Engineer: The target is dihydroneopterin aldolase from a Pelagibacteraceae bacterium.

Target sequence: MKFFIEIEELKVDTIIGVFEEERLKPQTILISIKCQLDIDHNQDLDNIENVTSYSDIKNEIIKFVSASQYKTLEKLITDLKKQLDDKFPIQIEKLEINKIEIAKKYNAKKVSVSI

Starting nanobody sequence: QVQLQESGGGLVQAGGSLRLSCAASGHTSGVHITGWFRQAPGKEREFVGAIKRINGRTSYADSVKDRFTISRDNAKNTVYLEMNNLKPEDTAVYYCAATKIPRLSGLTEGDFAYWGQGTQVTVSS

Predicted complex (target, then binder):
Amino acid sequence: MKFFIEIEELKVDTIIGVFEEERLKPQTILISIKCQLDIDHNQDLDNIENVTSYSDIKNEIIKFVSASQYKTLEKLITDLKKQLDDKFPIQIEKLEINKIEIAKKYNAKKVSVSI
Amino acid sequence: QVQLQESGGGLVQAGGSLRLSCAASGHTSGVHITGWFRQAPGKEREFVGAIKRINGRTSYADSVKDRFTISRDNAKNTVYLEMNNLKPEDTAVYYCAATKIPRLSGLTEGDFAYWGQGTQVTVSS
Repeated sequence: MKFFIEIEELKVDTIIGVFEEERLKPQTILISIKCQLDIDHNQDLDNIENVTSYSDIKNEIIKFVSASQYKTLEKLITDLKKQLDDKFPIQIEKLEINKIEIAKKYNAKKVSVSI
Repeated sequence: QVQLQESGGGLVQAGGSLRLSCAASGHTSGVHITGWFRQAPGKEREFVGAIKRINGRTSYADSVKDRFTISRDNAKNTVYLEMNNLKPEDTAVYYCAATKIPRLSGLTEGDFAYWGQGTQVTVSS
């Protein structure tokens, strides 16, 4: 039996982008992740010490991204994936970062980078 | 519990290649990371590299980076250490080790609960 965690459109404020106004103050971006859990089926799954919590993954995303000042989404998503892969017993199936303000400027539904 | 068996060691000339295998058996559920360590005569055992089972993420000691590759075959419960461009200083007993700790970074020798018996690698000049 395979278990997945899915977090859709987690709001995080961060400095992201190359333009001067983007360097001066944070903007809100949306982060979506789907990942498979590595579950020890010989353990009591009702014991939270035996299961990777979606709260732990959420908190790590917020901590890493909010402290960052990347210029490109490509570098941000690359480093975020590495951080999550290194820390948690997960296999990431989808990771997406959506840049809300540039989508509005372009009159587009979404502008994003995904892996 | 978890039993680890190394194989593939031997004598090889400098510049040559070897591939070591680490076969795991027993209760392998919950083992997240397999690491490789080595111990040369008169020296302390040192970290070579490690791989996370579920996502294949790897970490390497600087001394072997770009020459050694760790891979896994989860269907066979086996981890491999491919050693290329071998040097006499790579001569050591190589150990595989396993841990239930899920983080790849910051691991020390003491974090690994399960150890193989070791396999000798000798690199001649």

Analyst: All structures and binding outcomes here are computed predictions, not measurements.

Engineer: Is the first trial, R53G with R57T and L104R, bad news for binding?

Analyst: Yes, predicted binding is far worse. In the starting binder, CDR2 residues Arg53 and Arg57 form salt bridges with target Asp38 and Asp86, respectively, and Leu104 in CDR3 rests against that same Asp86. The variant cannot be placed reliably, so its contacts offer no explanation.

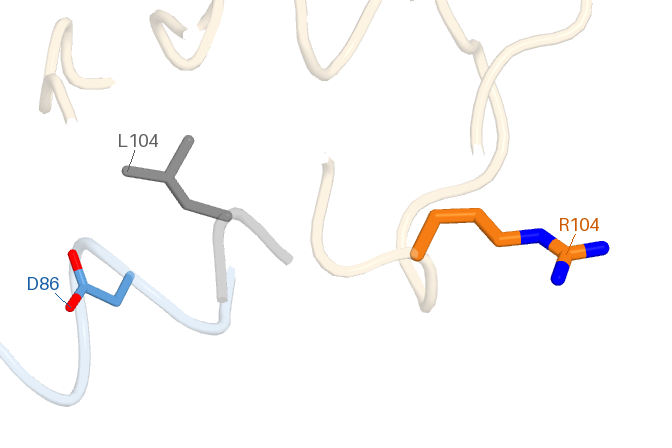
L104R overlaid on the earlier pose near target Asp86, with the old side chain gray, the new one orange and the target blue. These views use one predicted model apiece and draw its polar contacts as dashes; the text counts only contacts that most of the models share.

Engineer: Is R103D harmful or helpful?

Analyst: Helpful, the predictions suggest, and it becomes the baseline. Arg103 in CDR3 only grazes target Asp86 and Lys87, whereas Asp103 settles against the lysine. A negative side chain plausibly suits that positive neighbor better.

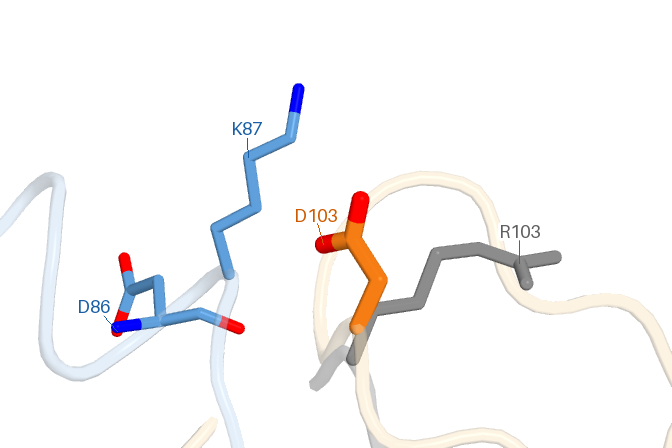
R103D beside target Asp86 and Lys87.

Engineer: Which way does binding move with H27N, P102A and S105R?

Analyst: Upward, as modelled, and all three carry forward. Asn27 in CDR1 gains a hydrogen bond to target Asn42, and Ala102 keeps proline's contact with target Pro89. Unlike serine, Arg105 lies against target Asp86 and Lys87, despite sharing the lysine's charge. No single mutation can take the credit.

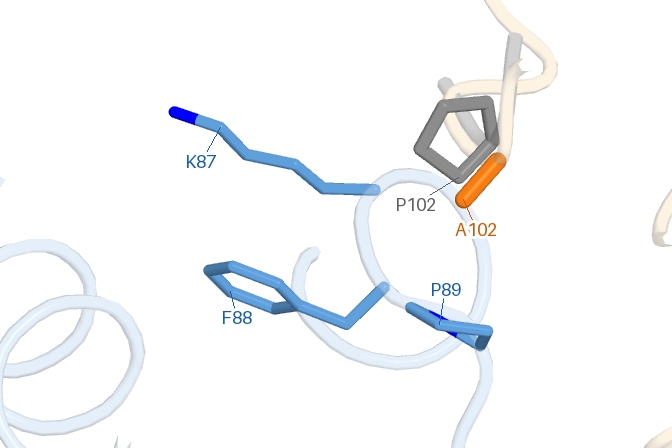
P102A beside target Lys87, Phe88 and Pro89.

Engineer: Does the S29K, G30D and H32W variant bind more tightly than the baseline?

Analyst: No, predicted binding is weaker. In CDR1, Ser29 hydrogen-bonds to target Ile39, Asp40 and His41, while Lys29 instead forms a salt bridge with target Asp38. Trp32 keeps histidine's packing but loses its hydrogen bond to that aspartate, and Asp30 brings negative charge near target Asp40. Binder Asn27 and Lys100 also lose their links to target Asn42 and Asp40. Repulsion and lost polar contacts may both contribute.

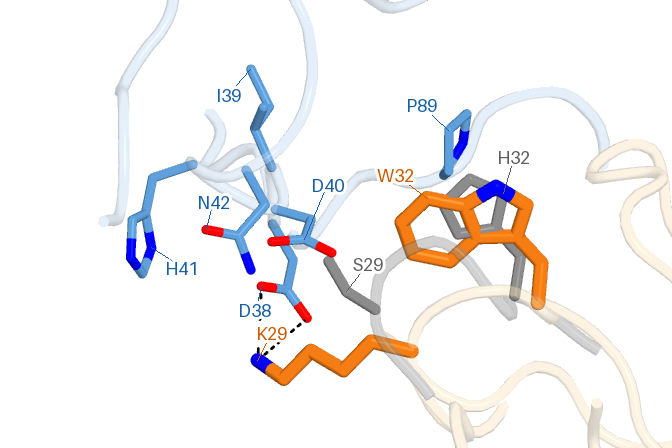
S29K and H32W near target Asp38, Asp40 and Pro89.

Engineer: How do N55S, L104R and R105H together compare with the baseline?

Analyst: They are predicted to underperform it badly. Baseline Asn55 in CDR2 hydrogen-bonds to the target backbone at Asp85 and Ile90, while binder Leu104 and Arg105 touch target Asp86. No dependable arrangement emerges for the variant, so the cause stays open.

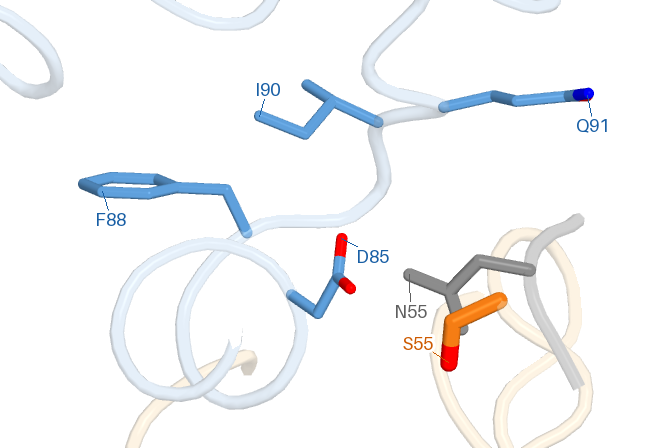
N55S near target Asp85, Ile90 and Gln91.

Engineer: Are N27P, I54G and R57K bad news?

Analyst: Yes, computed binding falls sharply. Binder Ile54 nestles among target Asp38, Pro89, Ile90 and Gln91, and glycine has no side chain to fill that space. That is only a candidate explanation, since three residues change and the variant's placement is uncertain.

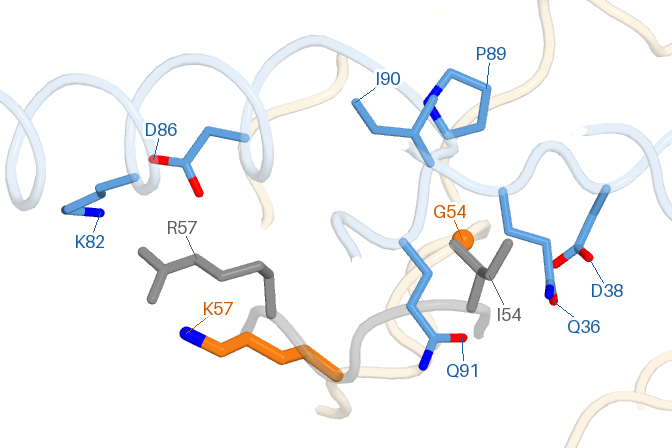
I54G and R57K near target Asp38, Asp86, Pro89 and Gln91.

Engineer: Does R57S help or harm?

Analyst: Neither, according to the predictions, so Arg57 stays. Serine gives up the salt bridge to target Asp86 but hydrogen-bonds to both it and target Lys82, while still touching target Asp85. It also removes a positive charge near that lysine, so gains and losses may cancel.

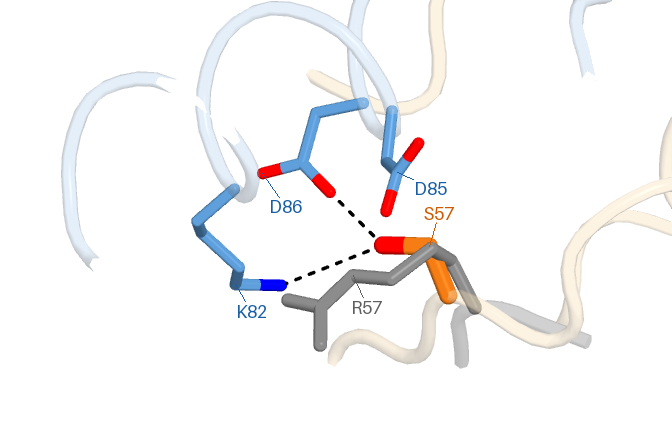
R57S beside target Lys82, Asp85 and Asp86.

Engineer: In which direction does N55T shift binding?

Analyst: Steeply downward, as modelled. Threonine touches target Gln91 but loses asparagine's hydrogen bonds to the target backbone at Asp85 and Ile90, and several contacts farther away disappear. Its short, branched side chain probably cannot match the amide's reach and geometry.

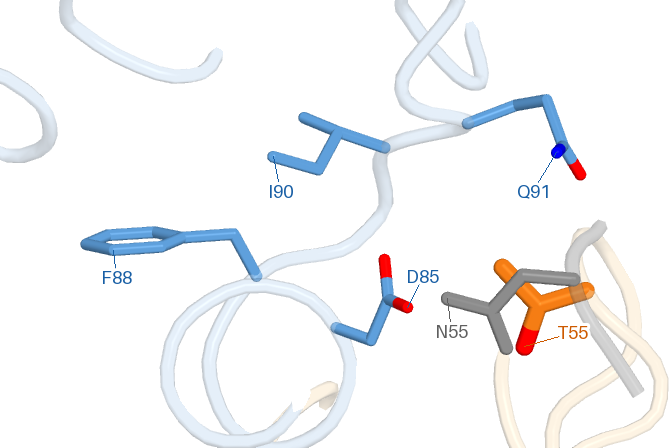
N55T near target Asp85, Ile90 and Gln91.

Engineer: Does R57D bind more tightly than the baseline?

Analyst: No, it is expected to bind far more weakly. The salt bridge gives way to a negative charge beside target Asp85 and Asp86, and binder Asn55 loses a hydrogen bond to the target backbone. Since neutral serine is tolerated, repulsion is a likelier cause than the missing bridge.

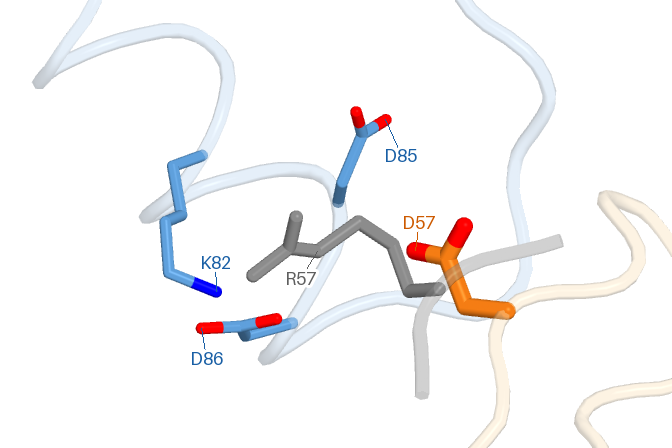
R57D beside target Lys82, Asp85 and Asp86.

Engineer: How does A102V measure up?

Analyst: It is predicted to underperform the baseline. Both side chains touch target Pro89, so the contacts do not explain the drop. This CDR3 position may have little room for branching.

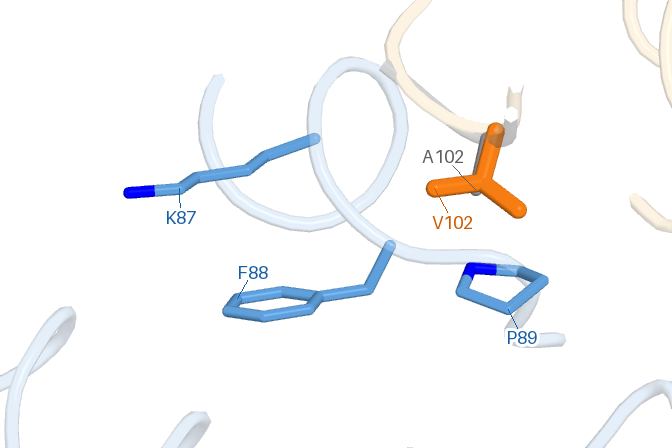
A102V beside target Lys87, Phe88 and Pro89.

Engineer: Is combining R57S, K100N and R105S bad news?

Analyst: Yes, modelled binding worsens. Asn100 loses lysine's salt bridge to target Asp40, and Ser105 loses arginine's packing against target Asp86 and Lys87, although binder Asp103 gains a salt bridge to the latter. R57S alone changes little, which points tentatively to the CDR3 mutations.

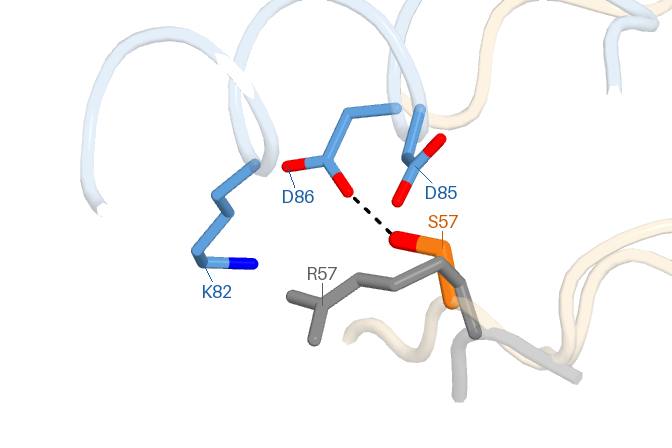
R57S near target Lys82, Asp85 and Asp86.

Engineer: Is R105K harmful or helpful?

Analyst: Apparently neither: predicted binding is about level, and Arg105 stays. Lysine still touches target Asp86, and it trades contact with target Lys87 for a hydrogen bond to target Gln83. Either long, positive side chain seems acceptable.

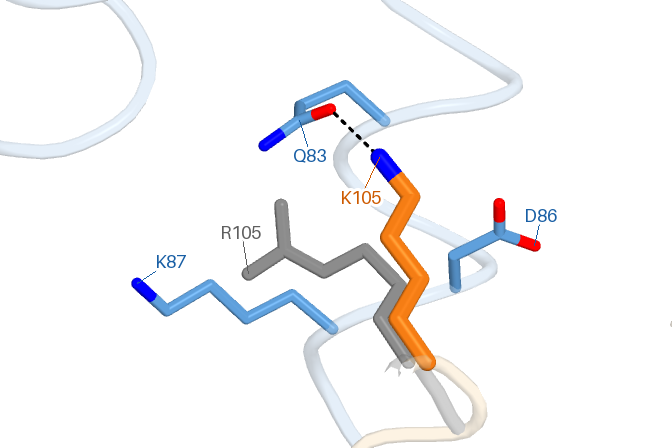
R105K beside target Gln83, Asp86 and Lys87.

Engineer: Which way does L104I move binding?

Analyst: Upward in the predictions, making it the new baseline. Both residues rest against target Asp86 and form a backbone-to-backbone hydrogen bond with it. Elsewhere, binder Asn27, Ser29 and Lys100 lose links to target Asn42, His41 and Asp40, respectively, so the contacts do not readily account for the gain.

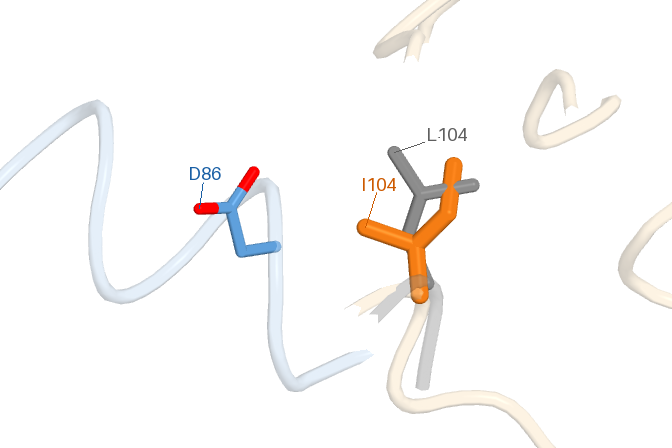
L104I beside target Asp86.

Engineer: Do I54V, R57P and R105S tighten binding?

Analyst: No, computed binding is far weaker. Val54 keeps isoleucine's partners, but Pro57 loses the salt bridge and touches only target Asp85, while Ser105 lets go of target Gln83 and Asp86. Binder His32 also loses target Asp38. Proline may distort CDR2, though this trial does not isolate it.

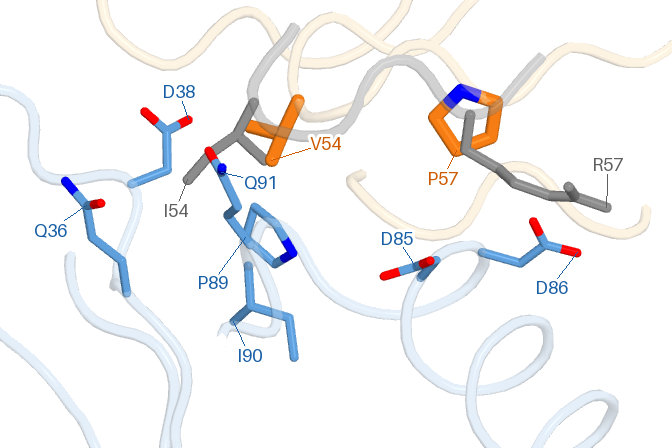
I54V and R57P near target Asp38, Asp85, Asp86 and Pro89.

Engineer: How does R57W compare with the baseline?

Analyst: It is predicted to fall far short. Tryptophan still contacts target Lys82, Asp85 and Asp86, with a hydrogen bond replacing the salt bridge, but binder Asn55 loses its packing against target Asp85. Given that serine is tolerated, the rigid, bulky ring may be the problem.

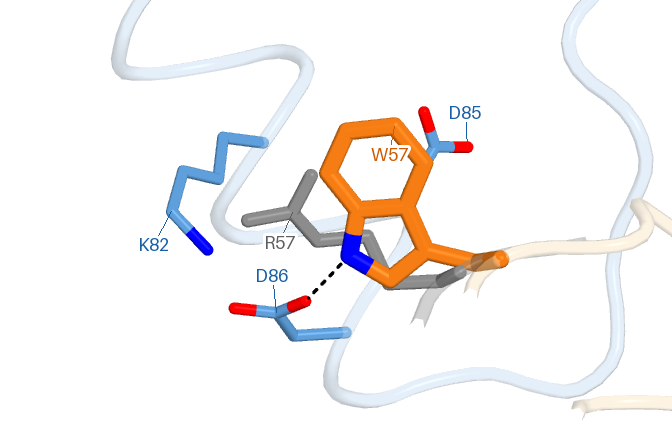
R57W beside target Lys82, Asp85 and Asp86.

Engineer: Is K52H bad news?

Analyst: Yes, the predicted loss is large. Lys52 in CDR2 hydrogen-bonds to the target backbone at Asp85, Asp86 and Phe88, while histidine merely touches target Pro89. Lysine's charged tip probably suits the carbonyl oxygens exposed at this helix end, which the shorter, mostly neutral histidine would serve poorly.

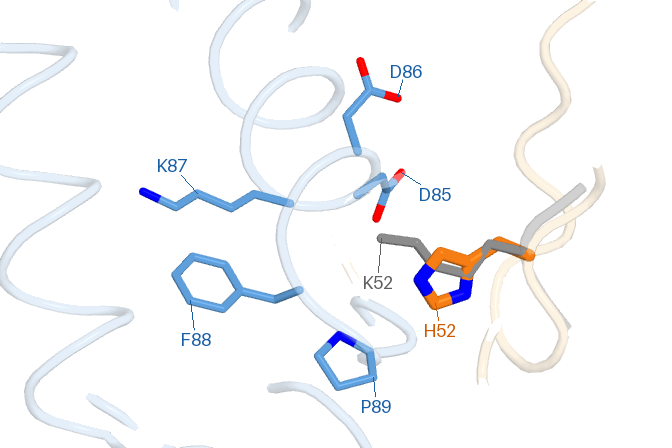
K52H near target Asp85, Asp86, Phe88 and Pro89.

Engineer: Are K52Y, A102Y and D103E harmful or helpful?

Analyst: Very harmful, by the predictions. The mutations remove that lysine tip, enlarge the residue facing target Pro89 and lengthen the acid beside target Lys87. Without a trustworthy bound structure, their effects cannot be separated.

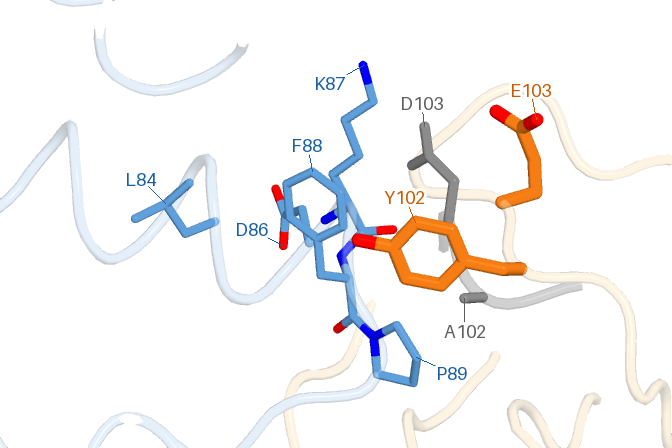
A102Y and D103E overlaid on the earlier pose near target Asp86, Lys87 and Pro89.

Engineer: In which direction does D103Y take binding?

Analyst: Downward, as computed. Tyrosine touches target Asp86 as well as Lys87, and binder Asn27, Ser29 and Lys100 regain their lost links. Extra contacts do not ensure a better prediction, and a negative charge near target Lys87 may matter more.

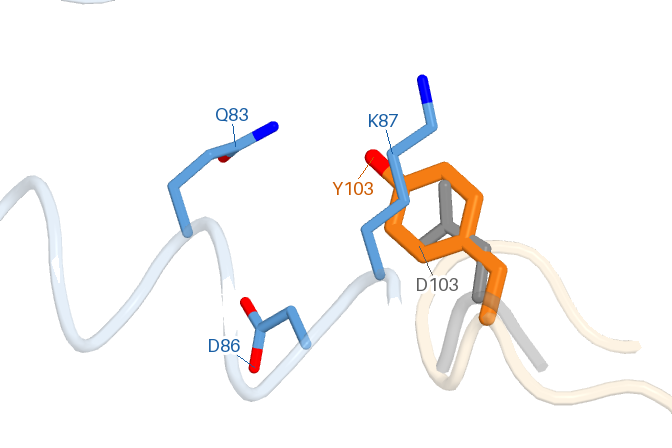
D103Y beside target Gln83, Asp86 and Lys87.

Engineer: Which design is best overall?

Analyst: The one carrying H27N, P102A, R103D, L104I and S105R. It is predicted to bind far better than the start, with a confidently modelled interface.

Final sequence: QVQLQESGGGLVQAGGSLRLSCAASGNTSGVHITGWFRQAPGKEREFVGAIKRINGRTSYADSVKDRFTISRDNAKNTVYLEMNNLKPEDTAVYYCAATKIADIRGLTEGDFAYWGQGTQVTVSS

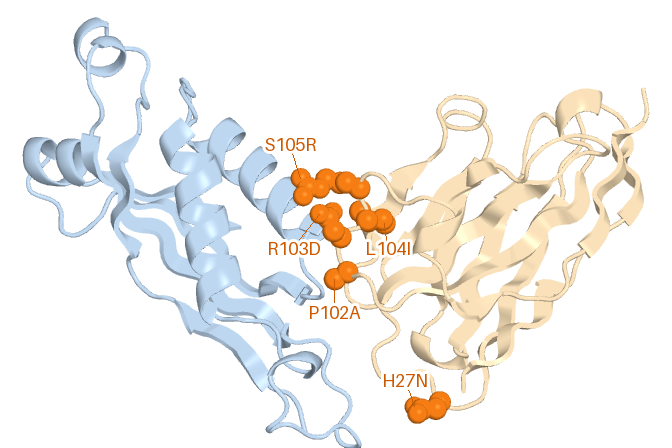
The final complex, with the target pale blue, the binder pale orange and side chains that differ from the start as orange spheres.

Engineer: What does this target want from a binder?

Analyst: The predictions favor a CDR2 that hydrogen-bonds to the target backbone between Asp85 and Ile90, using the amine of binder Lys52 and the amide of Asn55. Alongside them, the binder's hydrophobic Ile54 covers target Pro89, its His32 and Arg53 engage target Asp38, and its Ser29 bonds to target Asp40, though none of these four is tested alone.

In CDR3, they favor a small Ala102, an acidic Asp103 beside target Lys87, isoleucine at 104 against target Asp86, and probably a long, positive residue at 105. Binder position 57 accepts arginine or serine. The predictions argue against aspartate or tryptophan there, histidine at 52, threonine at 55, valine at 102, and arginine or tyrosine at 103.